The target is the molybdopterin synthase sulfur carrier subunit from Acidimicrobiales.

Target sequence: MPRLLFFAAAREAAGLGAMDVTATTVSEAIGEAVARLPDSFGMVLPSCRVWLNGEPTDGHERCGEADEIAFIPPVSGGSL

Starting antibody Fv, with its heavy chain (HC) and light chain (LC) each numbered sequentially: VH: EVQLVQSGPELKKPGASVKVSCKASGYNIANFVMNWVRQAPGQGLEWMGWIYGNYDVSTYADDFKGRFVFSLDTSVSTAYLQISSLKAEDTAVYYCERFNDPNNWGQGTLVTVSS VL: DIQVTQSPSSLSASVGDRVTITCITSTDVDSYLNWYQQKPGKVPKLLISGASTLRPGVPSRFSGSGSGTDFTLTISSLQPEDVATYYCLQYYSTPFTFGQGTKVEIK

Modelled complex:
């Protein structure tokens, strides 16, 4: 199962630091997380960068049991 | 408050297509899971799949892969279910459901497929 | 796919009775299980989310319990307005799966 990792504001919104999902693409993994996690996660998610195994992703990549998907919110204070 | 208003009943012949709309108000439909649920006459609830507008996600249960297509138009806050090549066994009520908290259901759309 | 089995398929009980409906899942779904009520001719309504969280506006006679594979919906004192079909749904993994439903009637 792919593993999702949540950092900073994304971790607080999710209420946990990691979870396993059964999805086979990054986009499906994101959707399974949004279905399981509190609404606060779905609200933070659009501002997060999403990385697959340390690389930026557009969500269409396949994923499996060895993969990690990280949710990285913007740094406090925002960017211009 | 959150409301989901679906399009009206449809009467179709086998082989036609139908597009059911589900207009949302009170939230941004892109940020939350929208389920589609089927209920054939006298039968139980059947999960068809879901759409999540961020990251272009749609997932379908096996029986609904192919002829059934979910989409969103966030500019008019509307989710759509399109069914192509209609069959008599597609006769059912089709519901949209905002899955997250707060949960809400559309009123259902009866699609009747009859020769 | 995760199989979800409800029992009983139907029941008939008197006003004031304690009613128990169960859902068993084929694999561990943690607490990712919802309970819905569908009254005759009405749209479904979420009663309980996350196995045990009572939704706002739902009467306190409804409660949910369980985790893992065994889940229970309880109506502590059945009322006439509780005549409905009750469904559970697992949302741990896709495809999400409904139980087949439990029809509750007043005798």
């Amino acid at each position: 199962m792919p593993r999702l990792l949540f950092f900073a504001a994304a971790r607080e919104a999710a209420g946990l630091g990691a979870m396993d999902v059964t999805a086979t693409t990054v986009s499906e993994a994101i959707g399974e997380a949004v279905a399981r996690l509190p609404d606060s996660f779905g609200m933070v998610l659009p501002s997060c960068r999403v990385w697959l195994n340390g690389e930026p992703t557009d969500g269409h990549e396949r994923c499996g049991e060895a993969d990690e998907i990280a949710f990285i919110p913007p740094v406090s204070g925002g960017s211009l | 408050e959150v409301q989901l208003v679906q399009s009206g009943p449809e009467l179709k012949k086998p082989g036609a297509s139908v597009k059911v709309s589900c207009k949302a108000s009170g939230y941004n439909i892109a940020n939350f899971v929208m389920n589609w649920v089927r209920q054939a006459p006298g039968q139980g609830l059947e999960w068809m799949g879901w759409i999540y507008g961020n990251y272009d996600v749609s997932t379908y249960a096996d029986d609904f892969k192919g002829r059934f297509v979910f989409s969103l138009d966030t500019s008019v806050s509307t989710a759509y279910l399109q069914i192509s090549s209609l069959k008599a066994e597609d006769t059912a009520v089709y519901y949209c459901e905002r899955f997250n908290d707060p949960n809400n259901w559309g009123q259902g759309t009866l699609v009747t497929v009859s020769s | 796919d995760i199989q979800v089995t409800q029992s009983p398929s139907s029941l008939s009980a008197s006003v004031g009775d304690r009613v128990t409906i169960t859902c068993i899942t084929s694999t561990d779904v943690d607490s990712y299980l919802n309970w819905y009520q569908q009254k005759p001719g009405k749209v479904p309504k979420l009663l309980i989310s996350g196995a045990s969280t009572l939704r706002p506006g739902v009467p306190s006679r409804f409660s949910g319990s369980g985790s893992g594979t065994d889940f229970t919906l309880t109506i502590s004192s059945l009322q006439p307005e509780d005549v409905a079909t009750y469904y559970c749904l697992q949302y741990y993994s896709t495809p999400f799966t409904f139980g087949q439903g439990t029809k509750v009637e007043i005798k």

All structures here are computed models, and all effects on binding are predicted from them rather than measured.

## Round 1: HC position 52

The thing to know about HC Tyr52→Arg is that it greatly weakens the predicted interaction with the target. In the starting design, which serves as the template, this CDR-H2 tyrosine rests against target Ile30, Val34 and Leu45. With arginine there, the complex cannot be modelled reliably. A charged group is probably a poor replacement for an aromatic ring among these aliphatic side chains, and the substitution is discarded.

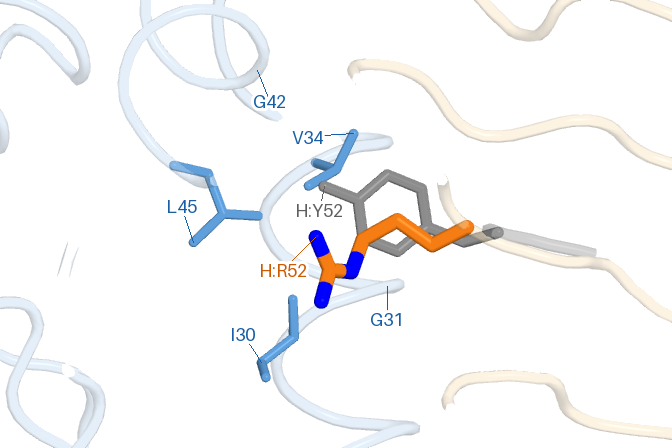
HC Tyr52→Arg near target Ile30, Val34 and Leu45, with the old side chain in gray, the new one in orange and target residues in blue. The close-ups each come from a single predicted structure, whose polar contacts are dashed; the text counts only contacts that most of the models share.

## Round 2: HC position 100 and LC position 92

Seemingly, the HC Asn100→Gln/LC Tyr92→Ala variant has a far lower predicted affinity than the template. HC Asn100, in CDR-H3, hydrogen-bonds to the backbone of target Val34. LC Tyr92, in CDR-L3, lies against target Met1, Thr22 and Arg36 and makes a backbone hydrogen bond to the last. The variant has no dependable placement and is dropped. Glutamine may be too long to keep the asparagine's bond, and alanine removes a broad ring surface, but their effects cannot be separated.

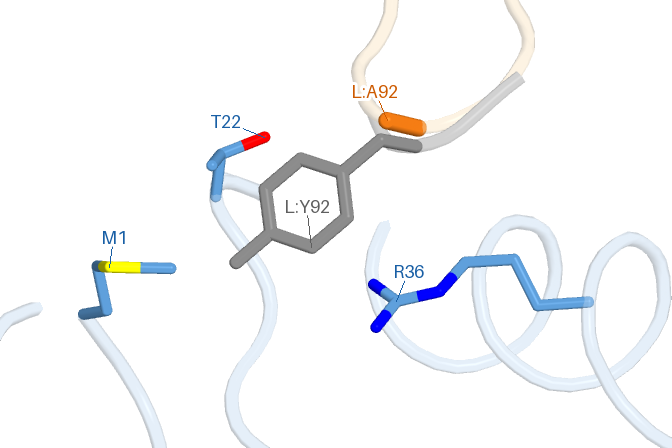
LC Tyr92→Ala with target Met1, Thr22 and Arg36.

## Round 3: HC position 56 and LC position 93

Carrying HC Asp56→Arg/LC Ser93→Asp, the binder is predicted to bind far worse than the template. HC Asp56, in CDR-H2, makes no consistent contact, while LC Ser93, in CDR-L3, sits against target Thr22. The variant's binding mode is uncertain. The charge reversal could disturb CDR-H2, or the new carboxylate could be costly to bury beside the threonine. Neither substitution is kept.

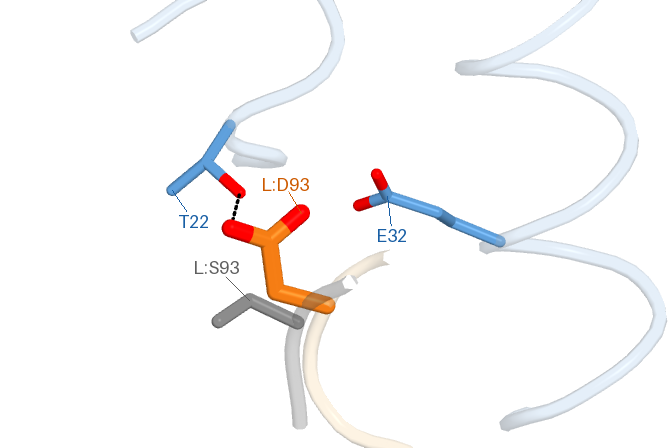
LC Ser93→Asp with target Thr22 and Glu32.

## Round 4: HC position 101

Modelling suggests that, upon HC Asp101→Thr, the binder roughly retains its affinity. The CDR-H3 aspartate makes a backbone hydrogen bond to target Asp39, and the threonine also hydrogen-bonds to that residue. Preserving this link may explain the tolerance. Removing a negative charge beside an acidic partner brings no clear gain, so the template keeps aspartate.

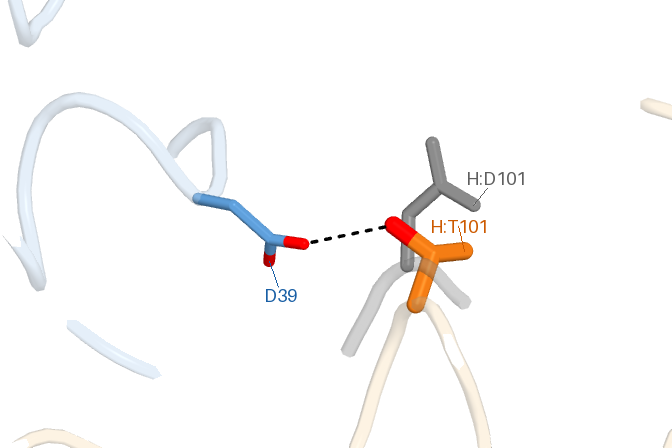
HC Asp101→Thr with target Asp39.

## Round 5: HC position 55 and LC position 32

The modelled interface after HC Tyr55→Gln/LC Tyr32→Asp is plausibly much less stable. HC Tyr55, in CDR-H2, covers target Ile30, Leu45 and Val50, and LC Tyr32, in CDR-L1, lies against target Arg36. No convincing complex emerges once both rings are gone, even though aspartate could in principle pair with the arginine. Lost packing is a possible cause at either site, and the pair is rejected.

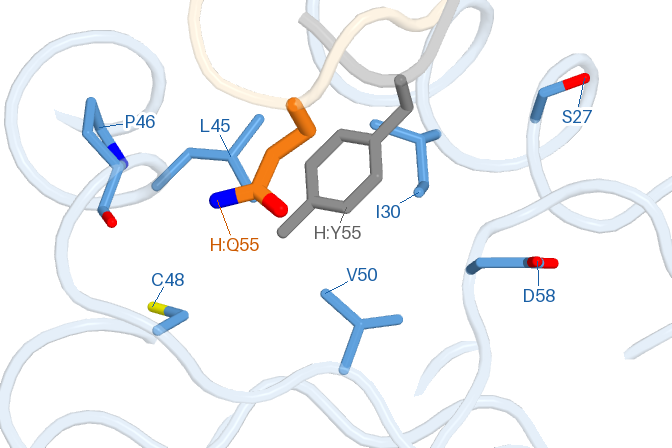
HC Tyr55→Gln with nearby target residues, including Ile30, Leu45 and Val50.

## Round 6: LC positions 91 and 92

The thing to know about LC Tyr91→Trp/LC Tyr92→Glu is that it sharply weakens the computed interaction. In CDR-L3, Tyr91 only grazes target Ala35 and Arg36, whereas Tyr92 engages target Met1, Thr22 and Arg36. The new contacts cannot be assigned with confidence. Tryptophan may crowd the loop, or glutamate may fail to replace the ring's flat surface. Both tyrosines stay.

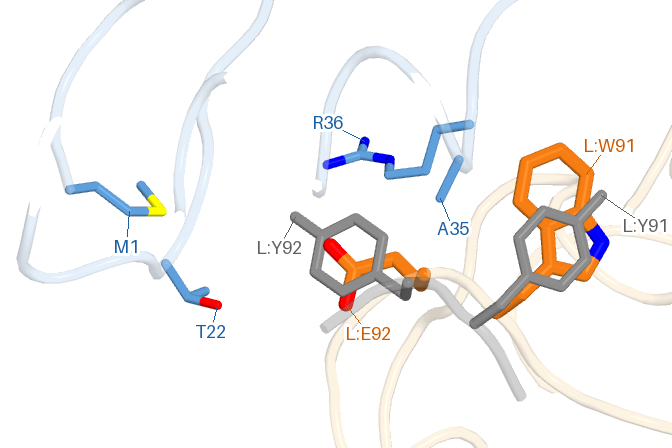
LC Tyr91→Trp/LC Tyr92→Glu with target Met1, Thr22, Ala35 and Arg36.

## Round 7: LC positions 32 and 92

The predicted affinity of the LC Tyr32→Arg/LC Tyr92→Phe variant is seemingly far below that of the template. Both tyrosines contact target Arg36, and the variant finds no well-defined position on the target. The new arginine could repel the target's, while phenylalanine keeps the ring but gives up a hydroxyl. Either could be responsible, and neither is carried forward.

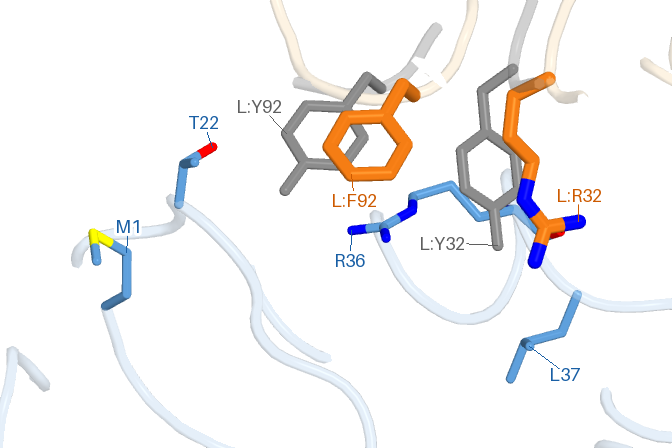
LC Tyr32→Arg/LC Tyr92→Phe with target Met1, Thr22, Arg36 and Leu37.

## Round 8: HC position 33

Carrying HC Val33→Phe, the binder is expected to bind much like the template. The CDR-H1 valine meets target Val34 and Ala35, whereas the ring meets Gly31 and Val34. Elsewhere, HC Phe32, Tyr52 and Tyr55 lose contact with target Asp39, Val34 and Ile30, respectively, and HC Asp101 comes close to the like-charged target Asp39. The interface appears to absorb the ring by rearranging, without net benefit, and valine remains.

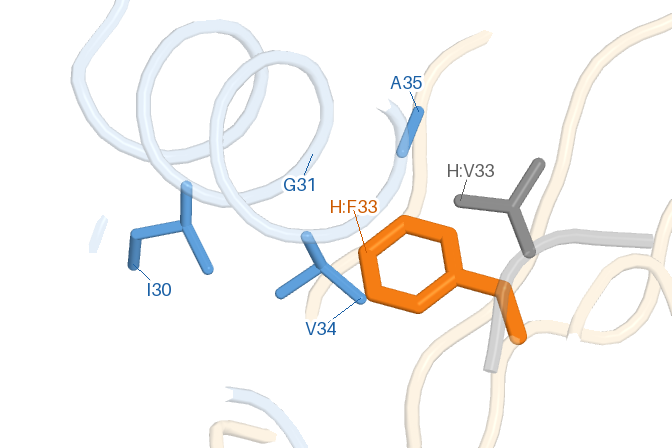
HC Val33→Phe with target Ile30, Gly31, Val34 and Ala35.

## Round 9: LC position 32

Modelling suggests that, upon LC Tyr32→Leu, the binder loses much of its affinity. Tyrosine lies against target Arg36, but leucine yields no trustworthy arrangement and is set aside. A purely aliphatic side chain offers a guanidinium group neither an aromatic face nor a hydrogen-bond acceptor, which may make it a poor neighbour.

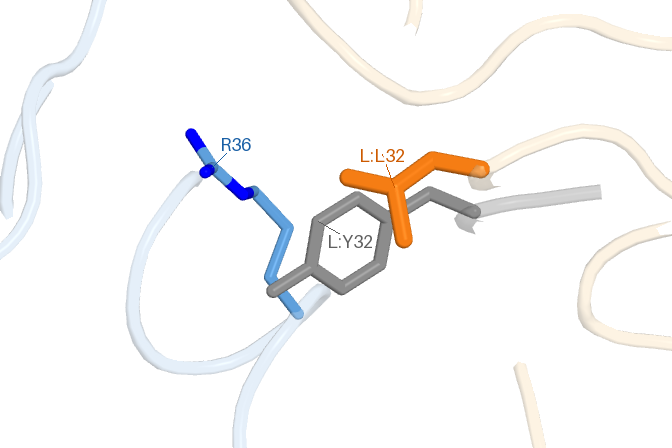
LC Tyr32→Leu with target Arg36.

## Round 10: LC position 91

The computed interface after LC Tyr91→Pro is plausibly less stable. Tyrosine makes marginal contact with target Ala35 and Arg36, and proline keeps only the light touch on Arg36. So small a difference hardly explains the loss. Proline restricts the backbone and removes an amide hydrogen, so it may alter the shape of CDR-L3. The template is unchanged.

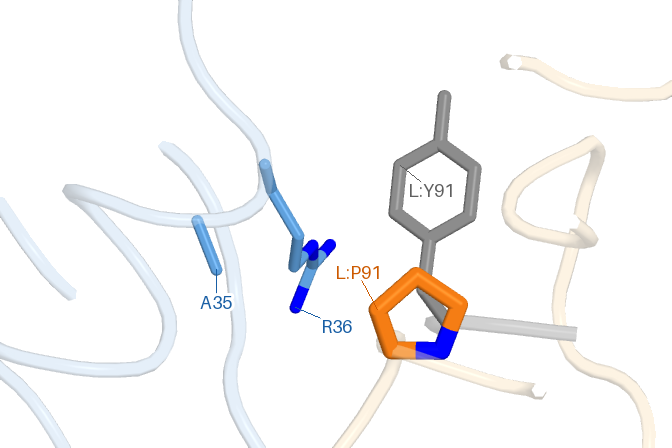
LC Tyr91→Pro with target Ala35 and Arg36.

## Round 11: HC position 32

The thing to know about HC Phe32→Ala is that it leaves the predicted interaction essentially alone. This CDR-H1 ring leans on target Asp39 and Met43, while alanine makes no lasting contact. The ring's packing therefore seems to contribute little, showing that a visible contact need not be an important one. With nothing gained, phenylalanine stays.

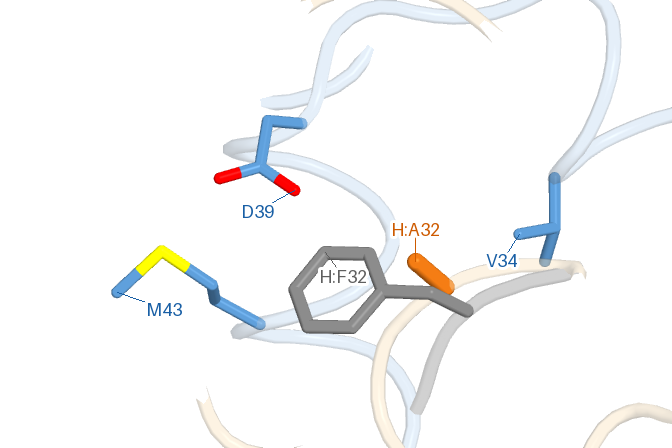
HC Phe32→Ala with target Val34, Asp39 and Met43.

## Round 12: HC positions 52 and 100

Seemingly, the HC Tyr52→Thr/HC Asn100→Gly variant has a lower computed affinity than the template. Threonine gives up the ring's contacts with target Ile30, Val34 and Leu45, and glycine loses the hydrogen bond to the target Val34 backbone. Contact with target Leu45 also passes from HC Tyr55 to HC Asn54. Neither new residue engages the target steadily, so both may contribute, and the pair is discarded.

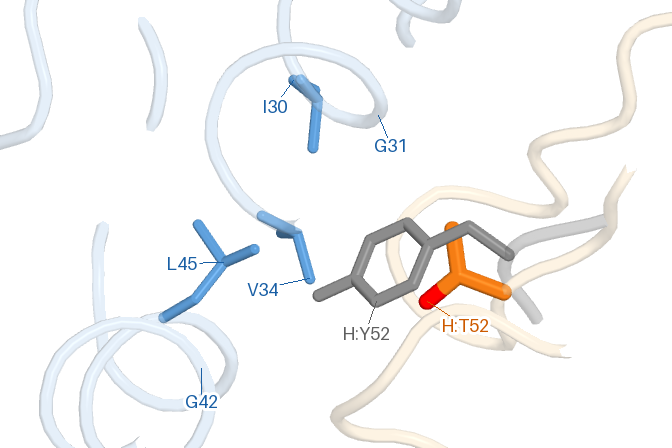
HC Tyr52→Thr with target Ile30, Gly31, Val34, Gly42 and Leu45.

## Round 13: HC positions 52 and 57

Carrying HC Tyr52→Asp/HC Val57→Thr, the binder is predicted to bind far worse than the template. Aspartate puts a charge where tyrosine covers the hydrophobic patch, and threonine adds polarity where the CDR-H2 valine meets target Ser27. No reliable complex results, and both are dropped. The outcome resembles that of arginine at HC position 52, although the threonine's share is unknown.

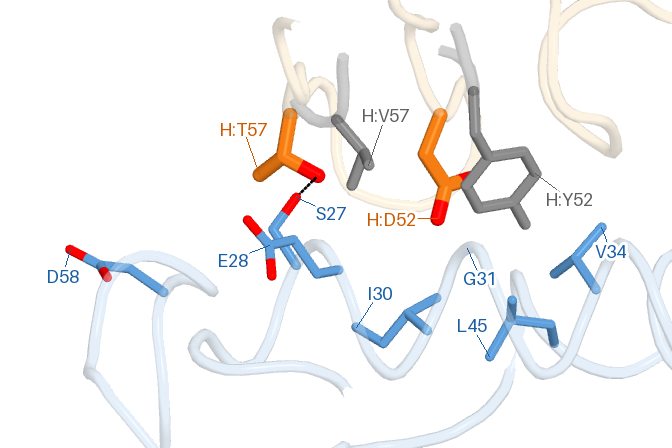
HC Tyr52→Asp/HC Val57→Thr with target residues including Ser27, Ile30, Val34 and Leu45.

## Round 14: LC position 32

Modelling suggests that, upon LC Tyr32→Gln, the binder gains affinity. Glutamine only brushes target Arg36, so the local contact does not explain the gain. Across the interface, HC Trp50, Tyr52 and Tyr55 pick up contacts with target Glu32, Gly31 and Ser27, respectively, while HC Tyr55 leaves target Leu45 and Val50. A neutral polar side chain may suit the arginine better than leucine does, while letting the binder settle differently. This variant becomes the template.

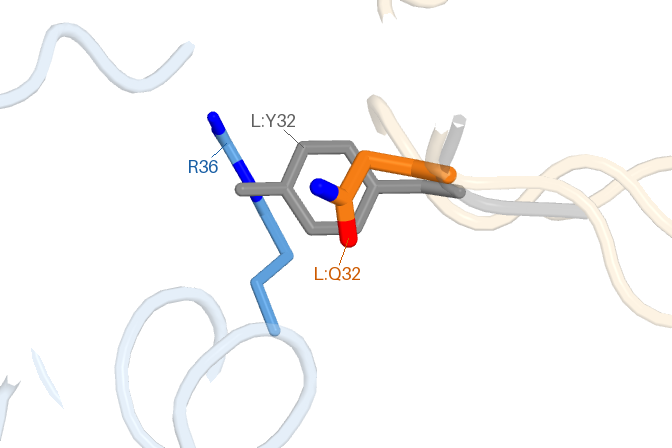
LC Tyr32→Gln with target Arg36.

## Round 15: LC position 96

The modelled interface after LC Phe96→Tyr is plausibly more stable. The CDR-L3 phenylalanine contacts target Ala35, whereas tyrosine lies against target Glu32 and hydrogen-bonds to it. HC Trp50 also gains a hydrogen bond to that glutamate, HC Tyr55 reaches target Asp58, and LC Gln32 closes on target Arg36. LC Tyr91 and Thr94 lose their packing against target Arg36 and Glu32, respectively. The added hydroxyl, a good donor for a carboxylate, probably underlies the gain. The substitution joins LC Gln32 in the template.

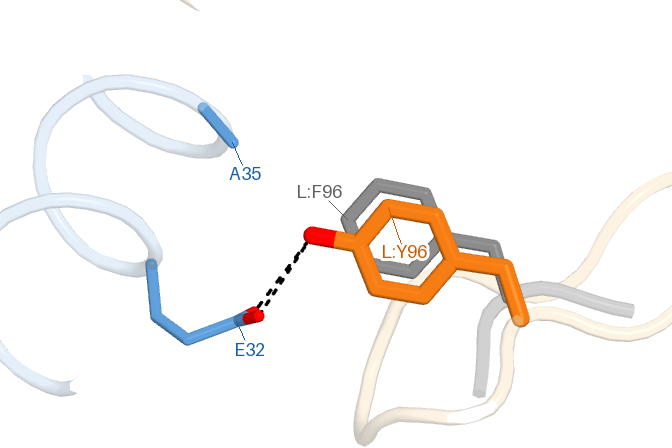
LC Phe96→Tyr with target Glu32 and Ala35.

## Round 16: HC positions 52 and 59

The thing to know about HC Tyr52→Gly/HC Thr59→Val is that it severely weakens the predicted interaction. HC Tyr52 now spans target Ile30, Gly31, Val34 and Leu45, while HC Thr59, also in CDR-H2, scarcely reaches target Glu28. The variant cannot be placed with any certainty and is rejected. Removal of the ring is the likelier cause, though it is not tested alone.

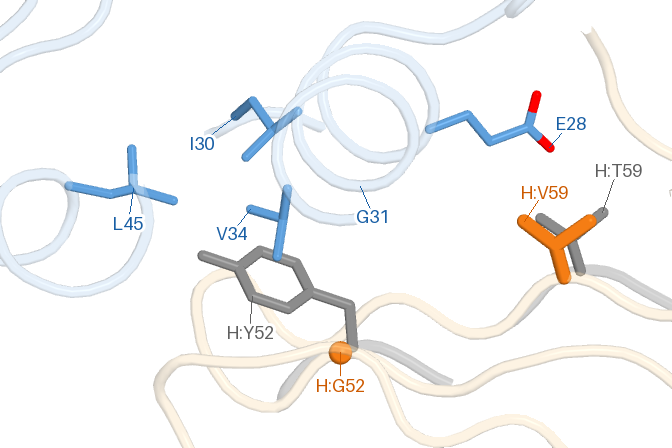
HC Tyr52→Gly/HC Thr59→Val with target Glu28, Ile30, Gly31, Val34 and Leu45.

## Round 17: HC position 33

The computed affinity of the HC Val33→Ile variant is seemingly far lower than the template's. Valine fits against target Gly31, Val34 and Ala35, and isoleucine keeps only the latter two. HC Trp50 loses its hydrogen bond to target Glu32, LC Tyr92 its backbone bond to target Arg36, and HC Tyr55 its contact with target Asp58, although LC Tyr91 regains the arginine. Because phenylalanine is tolerated on the earlier template, size alone is an unlikely cause. Isoleucine's particular shape may instead disturb this template's fit. Valine is kept.

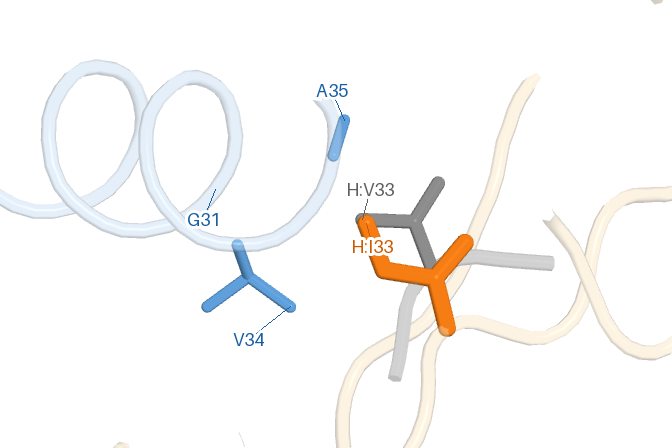
HC Val33→Ile with target Gly31, Val34 and Ala35.

## Round 18: HC position 54 and LC position 32

Carrying HC Asn54→Leu/LC Gln32→Tyr, the binder is predicted to bind better than the template. The CDR-H2 asparagine only skims target Pro46, whereas leucine nestles against Leu45 and Pro46, a nonpolar surface suited to it. The restored LC tyrosine contacts target Arg36, as glutamine does. HC Phe32, LC Tyr91 and LC Tyr92 gain packing with target Gly42, Arg36 and Thr22, respectively. Meanwhile, target Glu32 loses its hydrogen bonds to HC Trp50 and LC Tyr96, along with its packing against the tryptophan. Broader packing may outweigh these losses, but neither substitution can be credited alone. Both are adopted.

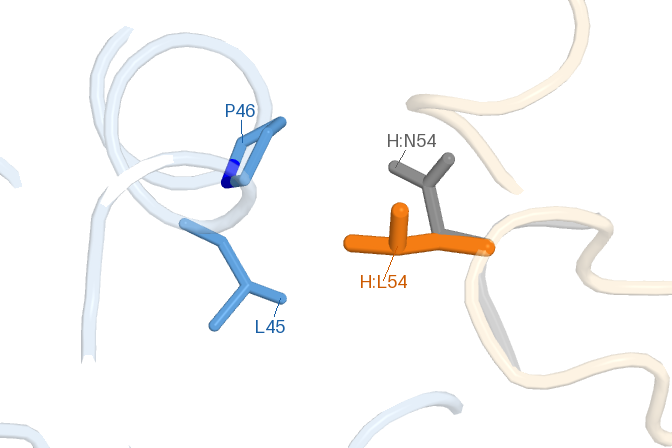
HC Asn54→Leu with target Leu45 and Pro46.

## The resulting design and the target's preferences

The round 18 variant is the best design overall, with a confidently modelled interface and far better predicted binding than the start. Since LC position 32 has returned to tyrosine, it differs from the starting design only by HC Asn54→Leu/LC Phe96→Tyr.

Final sequence: VH: EVQLVQSGPELKKPGASVKVSCKASGYNIANFVMNWVRQAPGQGLEWMGWIYGLYDVSTYADDFKGRFVFSLDTSVSTAYLQISSLKAEDTAVYYCERFNDPNNWGQGTLVTVSS VL: DIQVTQSPSSLSASVGDRVTITCITSTDVDSYLNWYQQKPGKVPKLLISGASTLRPGVPSRFSGSGSGTDFTLTISSLQPEDVATYYCLQYYSTPYTFGQGTKVEIK

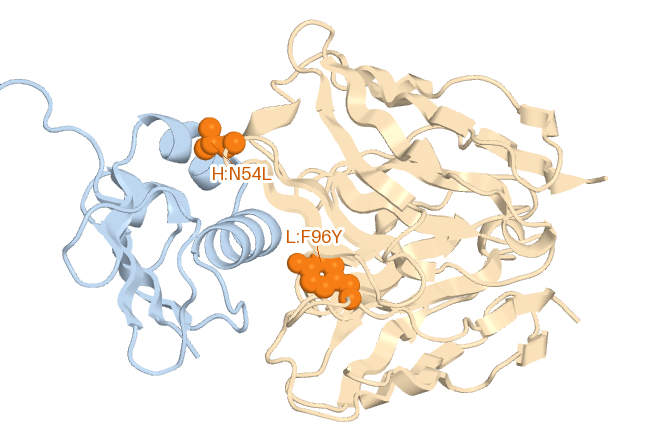
The final complex, with the target in pale blue, the binder in pale orange and side chains that differ from the start as orange spheres.

On the HC side, the predictions favor aromatic and nonpolar cover for target Ile30, Val34, Leu45 and Pro46. HC Tyr52 is the best-supported anchor, since every variant replacing it fares worse, although only arginine is tested alone. HC Leu54 and Tyr55 accompany it, on evidence from paired substitutions. Valine suits HC position 33, against the target helix bearing Gly31, Val34 and Ala35, whereas HC Phe32 and Asp101 each tolerate the replacement tried.

On the LC side, the predictions favor uncharged, hydrogen-bonding side chains around target Arg36: tyrosine or glutamine at position 32, and tyrosines at 91 and 92, the last changed only in pairs. Tyrosine is also preferred to phenylalanine at LC position 96, though its bond to target Glu32 does not survive in the final model. The changes to avoid are charged or small residues at HC 52, isoleucine at HC 33, leucine at LC 32 and proline at LC 91. Every pair that introduces a charge at LC 32, 92 or 93 is also predicted to bind far worse, even where that charge would seem to complement the target's arginine.